# Antibody Fv variants against TorD

The target is the chaperone protein TorD from Ferrimonas balearica.

Target sequence: MDEQEIREEVALAERRATLYWWFASMLCRELDSDQLNTLCSESGRVLLDALAEEPSLAPGCQKLRRALAGVQVLATPQLELAADYATAFLGDHLGSAPPYASVYVEPGGMMFQHPHQQMVQWLQQWQLAVSFDGNEPADHFAIMLDLMGNLVLKGVDSPEAQSAQSALLAEMLPPMRRWVTQCQRQPGFYAALAELLLAFVSLDQTLIEGEFSLAQ

Starting Fv, numbered sequentially along each chain: VH: QVQLVQSGAEVKKPGSSVKVSCKASGYTFDDDDIHWVRQAPGQGLEWMGIITPFSGRKYYNQRFKGRVTITADESTSTAYMELSSLRSEDTAVYYCARDYGQGPHFDYWGQGTLVTVSS VL: DIVMTQTPLSLSVTPGQPASISCRSSQSLLYRDGRTYLHWYLQKPGQSPQLLIYKVSNRFSGVPDRFSGSGSGTDFTLKISRVEAEDVGVYYCMQATHYPFTFGQGTKLEIK

Predicted starting complex, target first:
């Protein structure tokens, strides 16, 4: 009886963590050919179909599919995505949208500000190493998403990790909303991905807050 | 199509206050910071402060501490700079300027507002 | 406050000739992200300042390619390869690496 409820809580936490880590992997660098092929395969289609069952995620899923279809008709799809990533996130031009929280919440939009410092402290507190972005500021959204996935799993058995999820969402969502708005200046695959990501994280925040309200 | 339109010229007496407005259009007001810069006649440019309309966070040049208040009203897409306890050396053209982000550089400027302080 | 020193303060140039403006800061303008927030503005007579060059060497949209910026650390240069009549005005460098942001004194460019 209660064992089934525990298994369902663990299964939900595993699904949430898997999605946070999937978005982190999609955002930390440009897709390579293997990732693109996987996303365009049956398993990618099944994933996007499953996400689209949630009404708040369906528009982002549709945009992502259209962007994938549009890229696949081009001569070199992976190179087109790499160009999109570089234009959207890596450029020094005024239209780029660097995926770092400091850029969107601190006056002047400078990197390495308070959100970076907070992330350094959290990564140390939870004894986590950044395995894929060794020289990046710690407030890169991919790093924040990776931390969130870890906190989701730890939160099954840890009240501290459960509280840390709310704290990380509060730090991540305000700059992420601004980041996604900036991404729309450069329409394409990564702008669609950013929109879907924001919808997912916003939904997850709402569900976490709803559980707290019911518990009181 | 980004525009910053400032309020008109003002003549003020020493000891009074002035409030200059800067109405933004052509972009989402909360997306970018607004700076204030002044230029005394025949002189160079002097940075006064910044507001981030999204968060309401502000930073002032300490040379104006206690005399400058920078505010923003999202509902009207308008930023304001108020300078109190005016002196004759506050006679200047006051500019608002937009900071697009990714390090502060002023891509669009208002037309300037002349404030003359004389007895 | 970071002192920004421009030289020369005044420059008289025959049309078609090059011009060079120096800007020196009292401290390094290199930020920890590896970027340098040094910008150049032109204020034409009777107008608001306009952005020419941002982050040392990036031309703003619509700025002619005869304008170029260079430098690092504390020493920066704006160059105009061939001065035209429309380039008349006062040129300002500005640093935005350290609060408060500060401008150079300005360099007035005139046509002979």
């Amino acid at each position: 009886m209660d064992e089934q409820e525990i298994r369902e809580e663990v299964a939900l936490a595993e699904r949430r963590a898997t999605l946070y880590w999937w978005f982190a992997s999609m955002l930390c660098r440009e897709l390579d050919s293997d990732q693109l092929n996987t996303l365009c395969s049956e398993s990618g289609r099944v994933l996007l179909d499953a996400l689209a069952e949630e009404p708040s995620l369906a528009p982002g899923c549709q945009k992502l599919r259209r962007a994938l279809a549009g890229v696949q008709v081009l001569a070199t799809p992976q190179l087109e995505l790499a160009a999109d990533y570089a234009t959207a996130f890596l450029g020094d031009h005024l239209g780029s949208a660097p995926p770092y929280a400091s850029v969107y919440v601190e006056p002047g939009g400078m990197m390495f500000q308070h959100p970076h410092q907070q992330m350094v402290q959290w990564l140390q507190q939870w004894q986590l190493a950044v395995s894929f972005d060794g020289n990046e500021p710690a407030d890169h959204f991919a790093i924040m998403l990776d931390l969130m996935g870890n906190l989701v799993l730890k939160g099954v058995d840890s009240p501290e990790a459960q509280s840390a999820q709310s704290a990380l969402l509060a730090e991540m969502l305000p700059p992420m909303r601004r980041w996604v708005t900036q991404c729309q200046r450069q329409p394409g695959f990564y702008a669609a991905l950013a929109e879907l990501l924001l919808a997912f994280v916003s939904l997850d925040q709402t569900l976490i807050e709803g559980e707290f309200s019911l518990a009181q | 199509q980004v525009q910053l339109v400032q309020s008109g010229a003002e003549v003020k007496k020493p000891g009074s206050s002035v409030k200059v407005s800067c109405k933004a259009s052509g972009y989402t007001f909360d997306d970018d910071d607004i700076h204030w810069v002044r230029q005394a006649p025949g002189q160079g440019l002097e940075w006064m402060g910044i507001i981030t309309p999204f968060s309401g966070r502000k930073y002032y040049n300490q040379r104006f501490k206690g005399r400058v208040t920078i505010t923003a009203d999202e509902s009207t897409s308008t930023a304001y700079m108020e300078l109190s306890s005016l002196r004759s050396e506050d006679t200047a053209v006051y500019y608002c300027a937009r900071d697009y982000g990714q390090g502060p550089h002023f891509d669009y400027w208002g037309q300037g507002t002349l404030v003359t302080v004389s007895s | 406050d970071i002192v920004m020193t421009q030289t020369p303060l005044s420059l008289s140039v025959t049309p078609g000739q090059p011009a060079s403006i120096s800007c020196r800061s009292s401290q390094s303008l290199l930020y920890r992200d590896g970027r340098t927030y040094l910008h150049w503005y032109l204020q034409k007579p009777g107008q608001s300042p306009q952005l020419l060059i941002y982050k040392v060497s990036n031309r703003f949209s619509g700025v002619p390619d005869r304008f170029s910026g260079s430098g690092s650390g504390t020493d920066f240069t704006l160059k105009i390869s061939r001065v035209e009549a429309e380039d008349v005005g006062v040129y300002y460098c500005m640093q935005a690496t350290h609060y408060p942001f500060t401008f150079g004194q300005g360099t007035k460019l005139e046509i002979k």

All structures and binding effects here are model predictions, and experiments might show something different.

## The Met110 loop and the CDR-H2 contacts

The first variant puts tryptophan in place of L:Tyr37, a CDR-L1 residue resting against target Met110 (H: and L: mark the binder's heavy and light chains; target residues have no prefix). It ranks lower than the start, which stays the running best. The tryptophan cannot be placed reliably, but its larger ring may not fit beside the methionine.

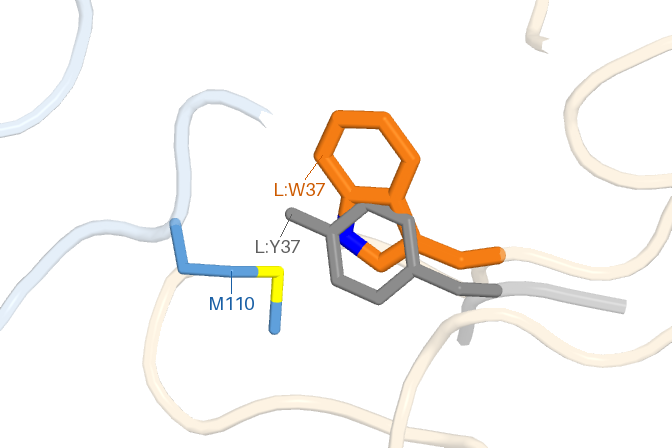
Tryptophan in place of L:Tyr37 with target Met110, showing the old side chain in gray, the new one in orange and the target in blue. The close-ups each come from a single predicted structure, whose polar contacts are dashed; the discussion ignores those that don't recur across predictions.

Next come tryptophan in place of H:Phe54 and aspartate in place of L:Tyr31. The CDR-H2 phenylalanine lies against Val105, Pro174 and Arg178, while the CDR-L1 tyrosine touches Met110 and hydrogen-bonds to Gln113 and the Met111 backbone. Predicted affinity falls, and both edits are dropped. The new contacts are uncertain, so crowding by tryptophan, loss of the tyrosine's contacts, or both could be responsible.

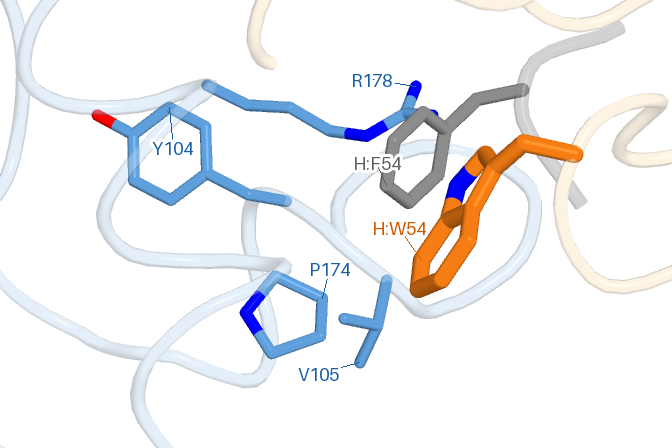
Tryptophan in place of H:Phe54, with target Tyr104, Val105, Pro174 and Arg178.

Another variant combines histidine in place of H:Arg57 with alanine in place of H:Gly101. The CDR-H2 arginine forms a salt bridge with Glu106 and leans on Pro107; the CDR-H3 glycine only grazes Gly108. This pair ranks lower and is set aside. No dependable pose emerges. A shorter, mostly neutral histidine would probably lose the salt bridge, though the added methyl group in CDR-H3 may also matter.

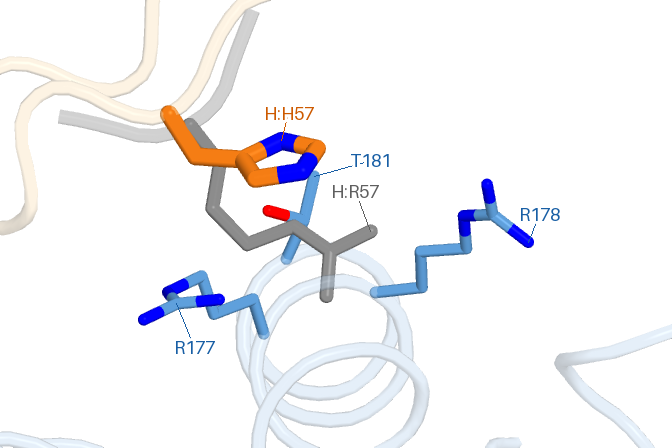
Histidine in place of H:Arg57, with the old binder laid onto the new pose and target Arg177, Arg178 and Thr181 drawn.

Tyrosine in place of H:Phe54 comes together with lysine in place of L:Arg35. The old ring meets Val105, Pro174 and Arg178, and the CDR-L1 arginine pairs with Asp92. Predicted affinity rises, making this the running best. Tyrosine keeps the ring contacts and adds a hydrogen bond to the Pro174 backbone, while lysine preserves the salt bridge. H:Tyr59 also gains a hydrogen bond to Glu106 and contact with Pro107. The added hydroxyl plausibly helps, but neither edit is tested alone.

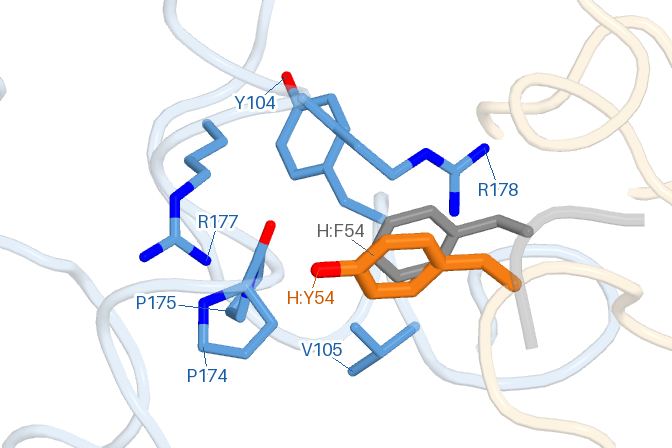
Tyrosine in place of H:Phe54, with target residues including Val105, Pro174 and Arg178.

## The light chain at Asp92

Threonine in place of L:Lys35 changes the lysine just carried forward, which pairs with Asp92. The variant ranks lower, so lysine stays. Its geometry is unresolved, but a short, neutral threonine cannot make the salt bridge that arginine and lysine both offer, which likely explains the drop.

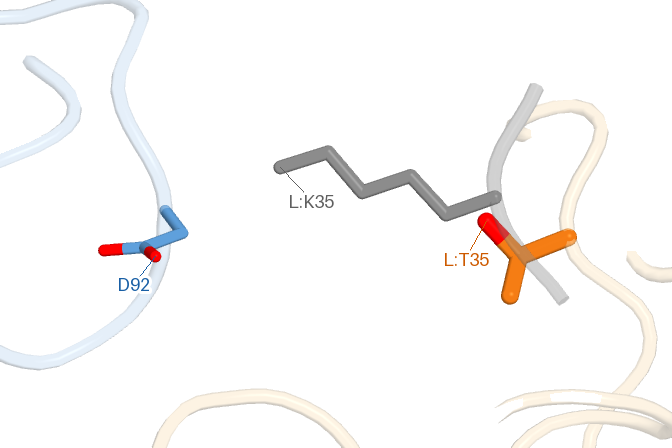
Threonine in place of L:Lys35, with target Asp92.

In CDR-L2, leucine in place of L:Lys55 alters another salt-bridge partner of Asp92. Predicted affinity falls sharply, and the edit is discarded. The model gives no trustworthy arrangement; presumably leucine leaves the carboxylate beside a nonpolar group that cannot balance its charge.

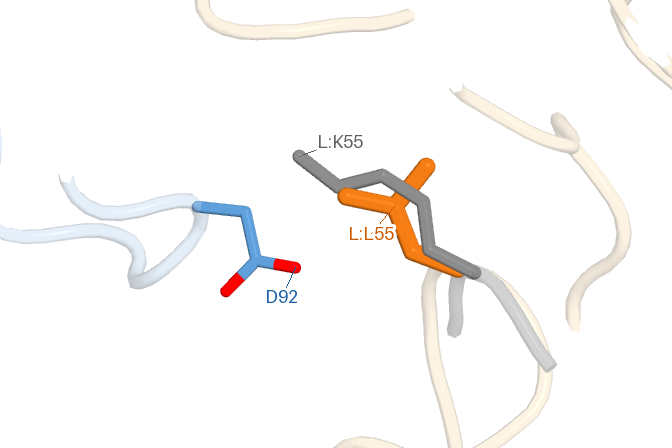
Leucine in place of L:Lys55, with target Asp92.

## Around Pro107

Alanine in place of L:Tyr99 shortens a CDR-L3 side chain that only brushes Pro107. The result ranks lower and is not kept. Its pose is uncertain, and so faint a contact does not explain the loss. The ring may instead support neighboring binder loops.

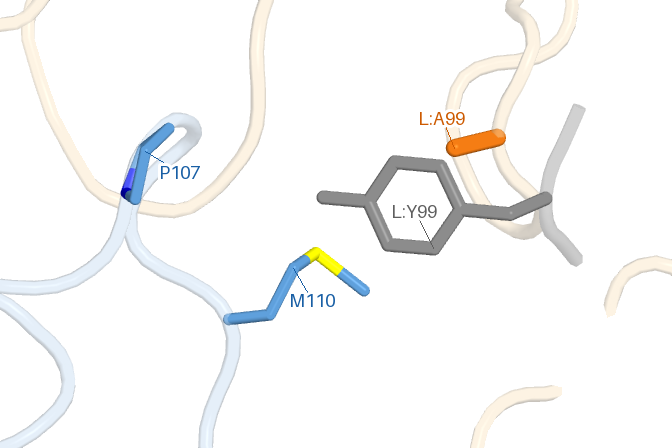
Alanine in place of L:Tyr99, with target Pro107 and Met110.

The next variant has tryptophan in place of H:Tyr59, the CDR-H2 residue that now hydrogen-bonds to Glu106 and sits against Pro107. Predicted affinity falls, and tyrosine remains. The new ring has no reliable placement, but it lacks the hydroxyl and may be too broad for this spot.

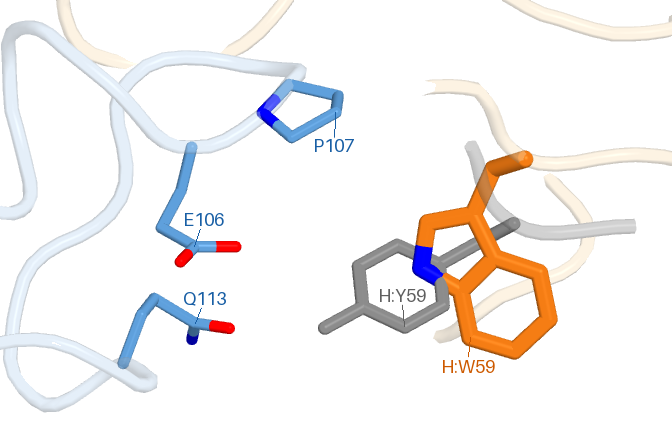
Tryptophan in place of H:Tyr59, with target Glu106, Pro107 and Gln113.

## The CDR-H1 and CDR-H3 contacts

Histidine in place of H:Asp32 changes a CDR-H1 residue in marginal contact with Arg178. This variant ranks higher and becomes the running best. The histidine makes no persistent target contact here, and H:Tyr100 no longer rests against Arg185, so the contacts do not account for the gain. An effect on loop shape or local charge is possible.

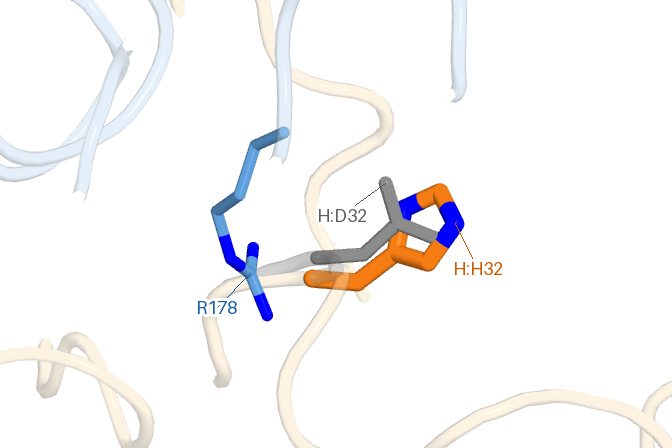
Histidine in place of H:Asp32, with target Arg178.

One position along, isoleucine goes in place of H:Asp33, which hydrogen-bonds to the Gly108 backbone. The variant ranks far lower, and aspartate is retained. Although the new contacts cannot be assigned, isoleucine's side chain cannot accept a hydrogen bond, and its branched bulk may keep the target loop from approaching.

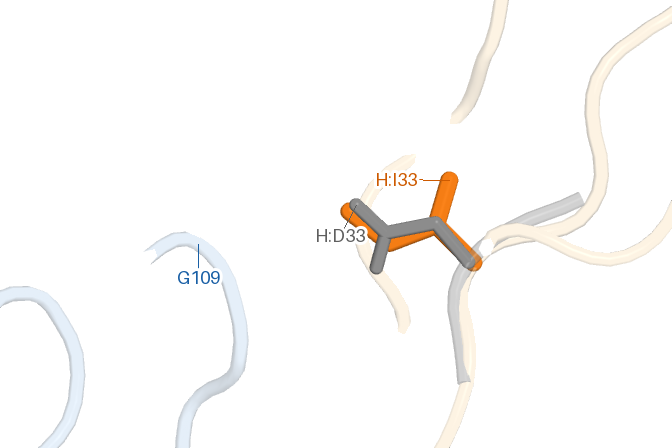
Isoleucine in place of H:Asp33, with the old binder laid onto the new pose and target Gly109 drawn.

In CDR-H3, arginine goes in place of H:Gln102, which touches Pro98 and hydrogen-bonds to the backbone and side chain of Ser96. Predicted affinity rises, and the edit joins the running best. Arginine gives up the bond to the serine side chain but keeps the other contacts, reaches Asp92, His93 and Val103, and hydrogen-bonds to Gln182. Elsewhere, H:Tyr59 settles against Glu106 and L:Asp33 eases away from Met111. The longer side chain probably helps by spanning from the target loop to the helix carrying Gln182.

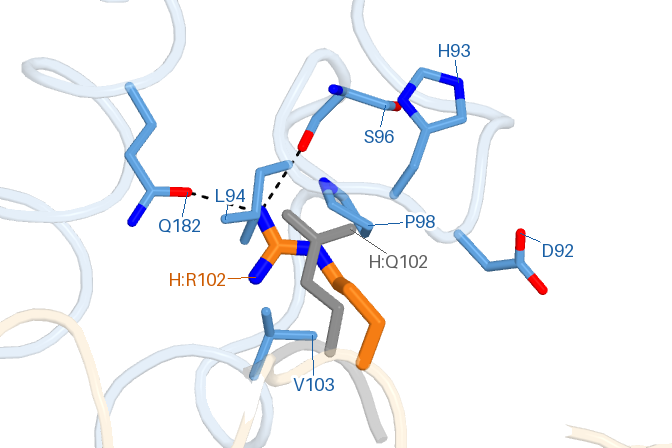
Arginine in place of H:Gln102, with target Asp92, His93, Leu94, Ser96, Pro98, Val103 and Gln182.

## Phe112 and the Arg178 helix

Tryptophan in place of L:Asp33 enlarges a CDR-L1 residue that now only skims Met111 and Phe112. Predicted affinity falls steeply, leaving the running best unchanged. The pose is unreliable, and the light original contacts do not explain so large an effect. Tryptophan might crowd the target, or aspartate might stabilize the turn of its own loop.

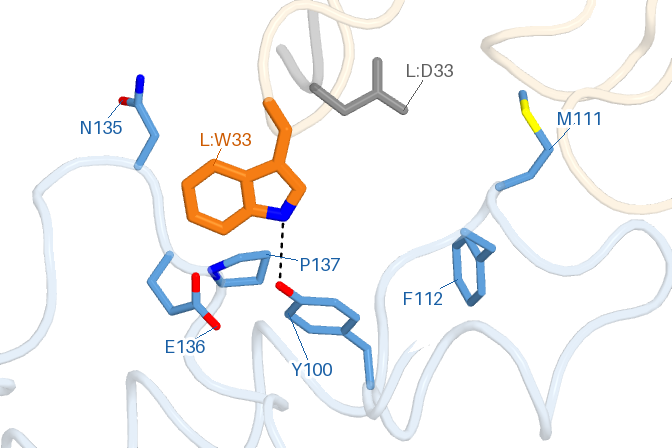
Tryptophan in place of L:Asp33, with target residues including Met111, Phe112 and Glu136.

Lysine in place of H:Asp31 reverses a charge in CDR-H1. In the running best, this aspartate forms salt bridges with Arg178 and Arg185, and its backbone hydrogen-bonds to Arg178. The variant ranks far lower and is dropped. No clear binding geometry is predicted, but repulsion between lysine and these arginines is a likely cause.

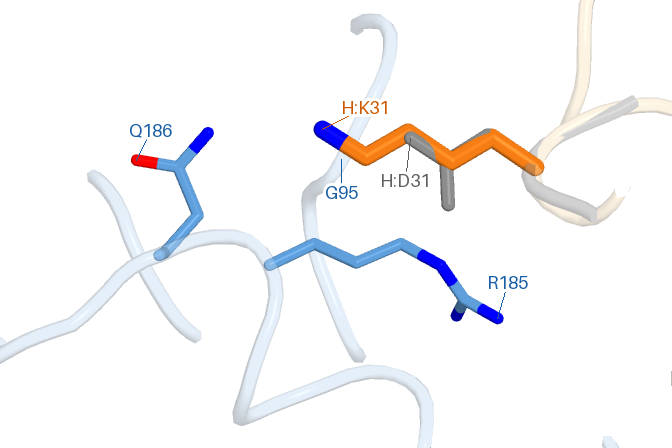
Lysine in place of H:Asp31, with the old binder laid onto the new pose and target Gly95, Arg185 and Gln186 drawn.

Asparagine in place of L:Arg32 changes the CDR-L1 residue lying against Phe112. This ranks lower, so arginine stays. Asparagine still meets Phe112, but H:Tyr100 loses its His93 contact and its hydrogen bond to the Leu94 backbone. H:Arg102 now touches Leu94 and comes close to the like-charged Arg185. The cost may therefore lie in these CDR-H3 shifts, away from the edit.

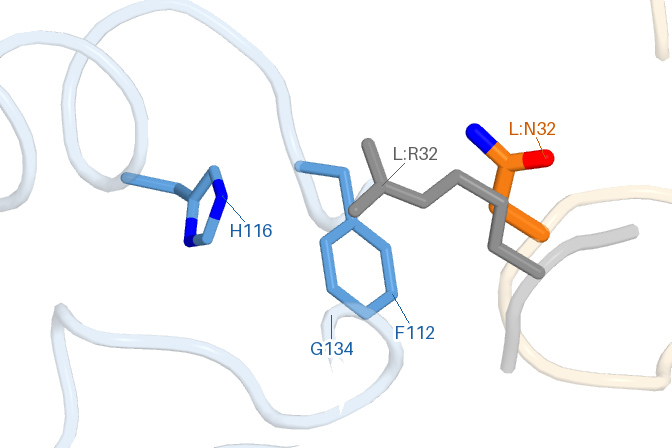
Asparagine in place of L:Arg32, with target Phe112, His116 and Gly134.

## The whole interface

The overall best carries tyrosine in place of H:Phe54, lysine in place of L:Arg35, histidine in place of H:Asp32 and arginine in place of H:Gln102. It ranks far higher than the start. Its interface is confidently predicted, and in this complex H:His32 does touch Leu94.

Final Fv: VH: QVQLVQSGAEVKKPGSSVKVSCKASGYTFDDHDIHWVRQAPGQGLEWMGIITPYSGRKYYNQRFKGRVTITADESTSTAYMELSSLRSEDTAVYYCARDYGRGPHFDYWGQGTLVTVSS VL: DIVMTQTPLSLSVTPGQPASISCRSSQSLLYRDGKTYLHWYLQKPGQSPQLLIYKVSNRFSGVPDRFSGSGSGTDFTLKISRVEAEDVGVYYCMQATHYPFTFGQGTKLEIK

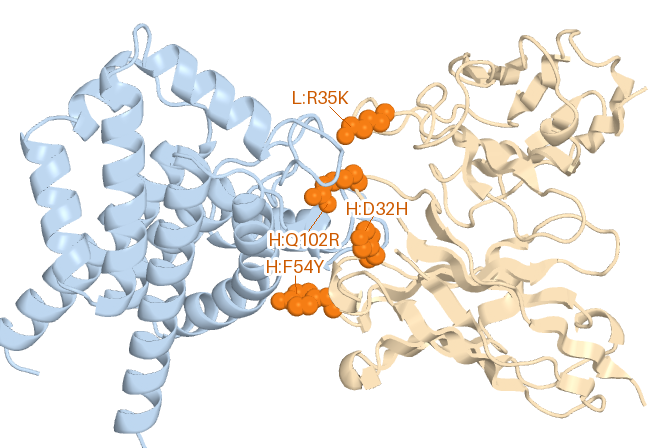
The whole final complex, with the target pale blue, the binder pale orange and the side chains that differ from the start as orange spheres.

The predictions favor a binder that matches TorD's charges patch by patch: lysines at L:35 and L:55 for Asp92, aspartate at H:31 for Arg178 and Arg185, and probably arginine at H:57 for Glu106. They also favor side chains that hydrogen-bond to the target backbone, with aspartate at H:33 for Gly108 and a long arginine at H:102 that links Ser96 to the Gln182 side chain.

Tyrosines carry much of the remaining modelled interface: H:Tyr54 at Val105 and Pro174, H:Tyr59 at Glu106 and Pro107, H:Tyr100 at His93 and Leu94, and L:Tyr31 and L:Tyr37 at Met110. The preferences at H:54, H:57 and L:31 rest on paired edits, and H:Tyr100 is never varied.

Predicted affinity suffers most from nonpolar side chains at H:33 or L:55, a positive charge at H:31, and tryptophan at L:33. The predictions also argue against enlarging the tested rings to tryptophan, and against shortening L:Arg32 or L:Tyr99, however modest their contacts appear.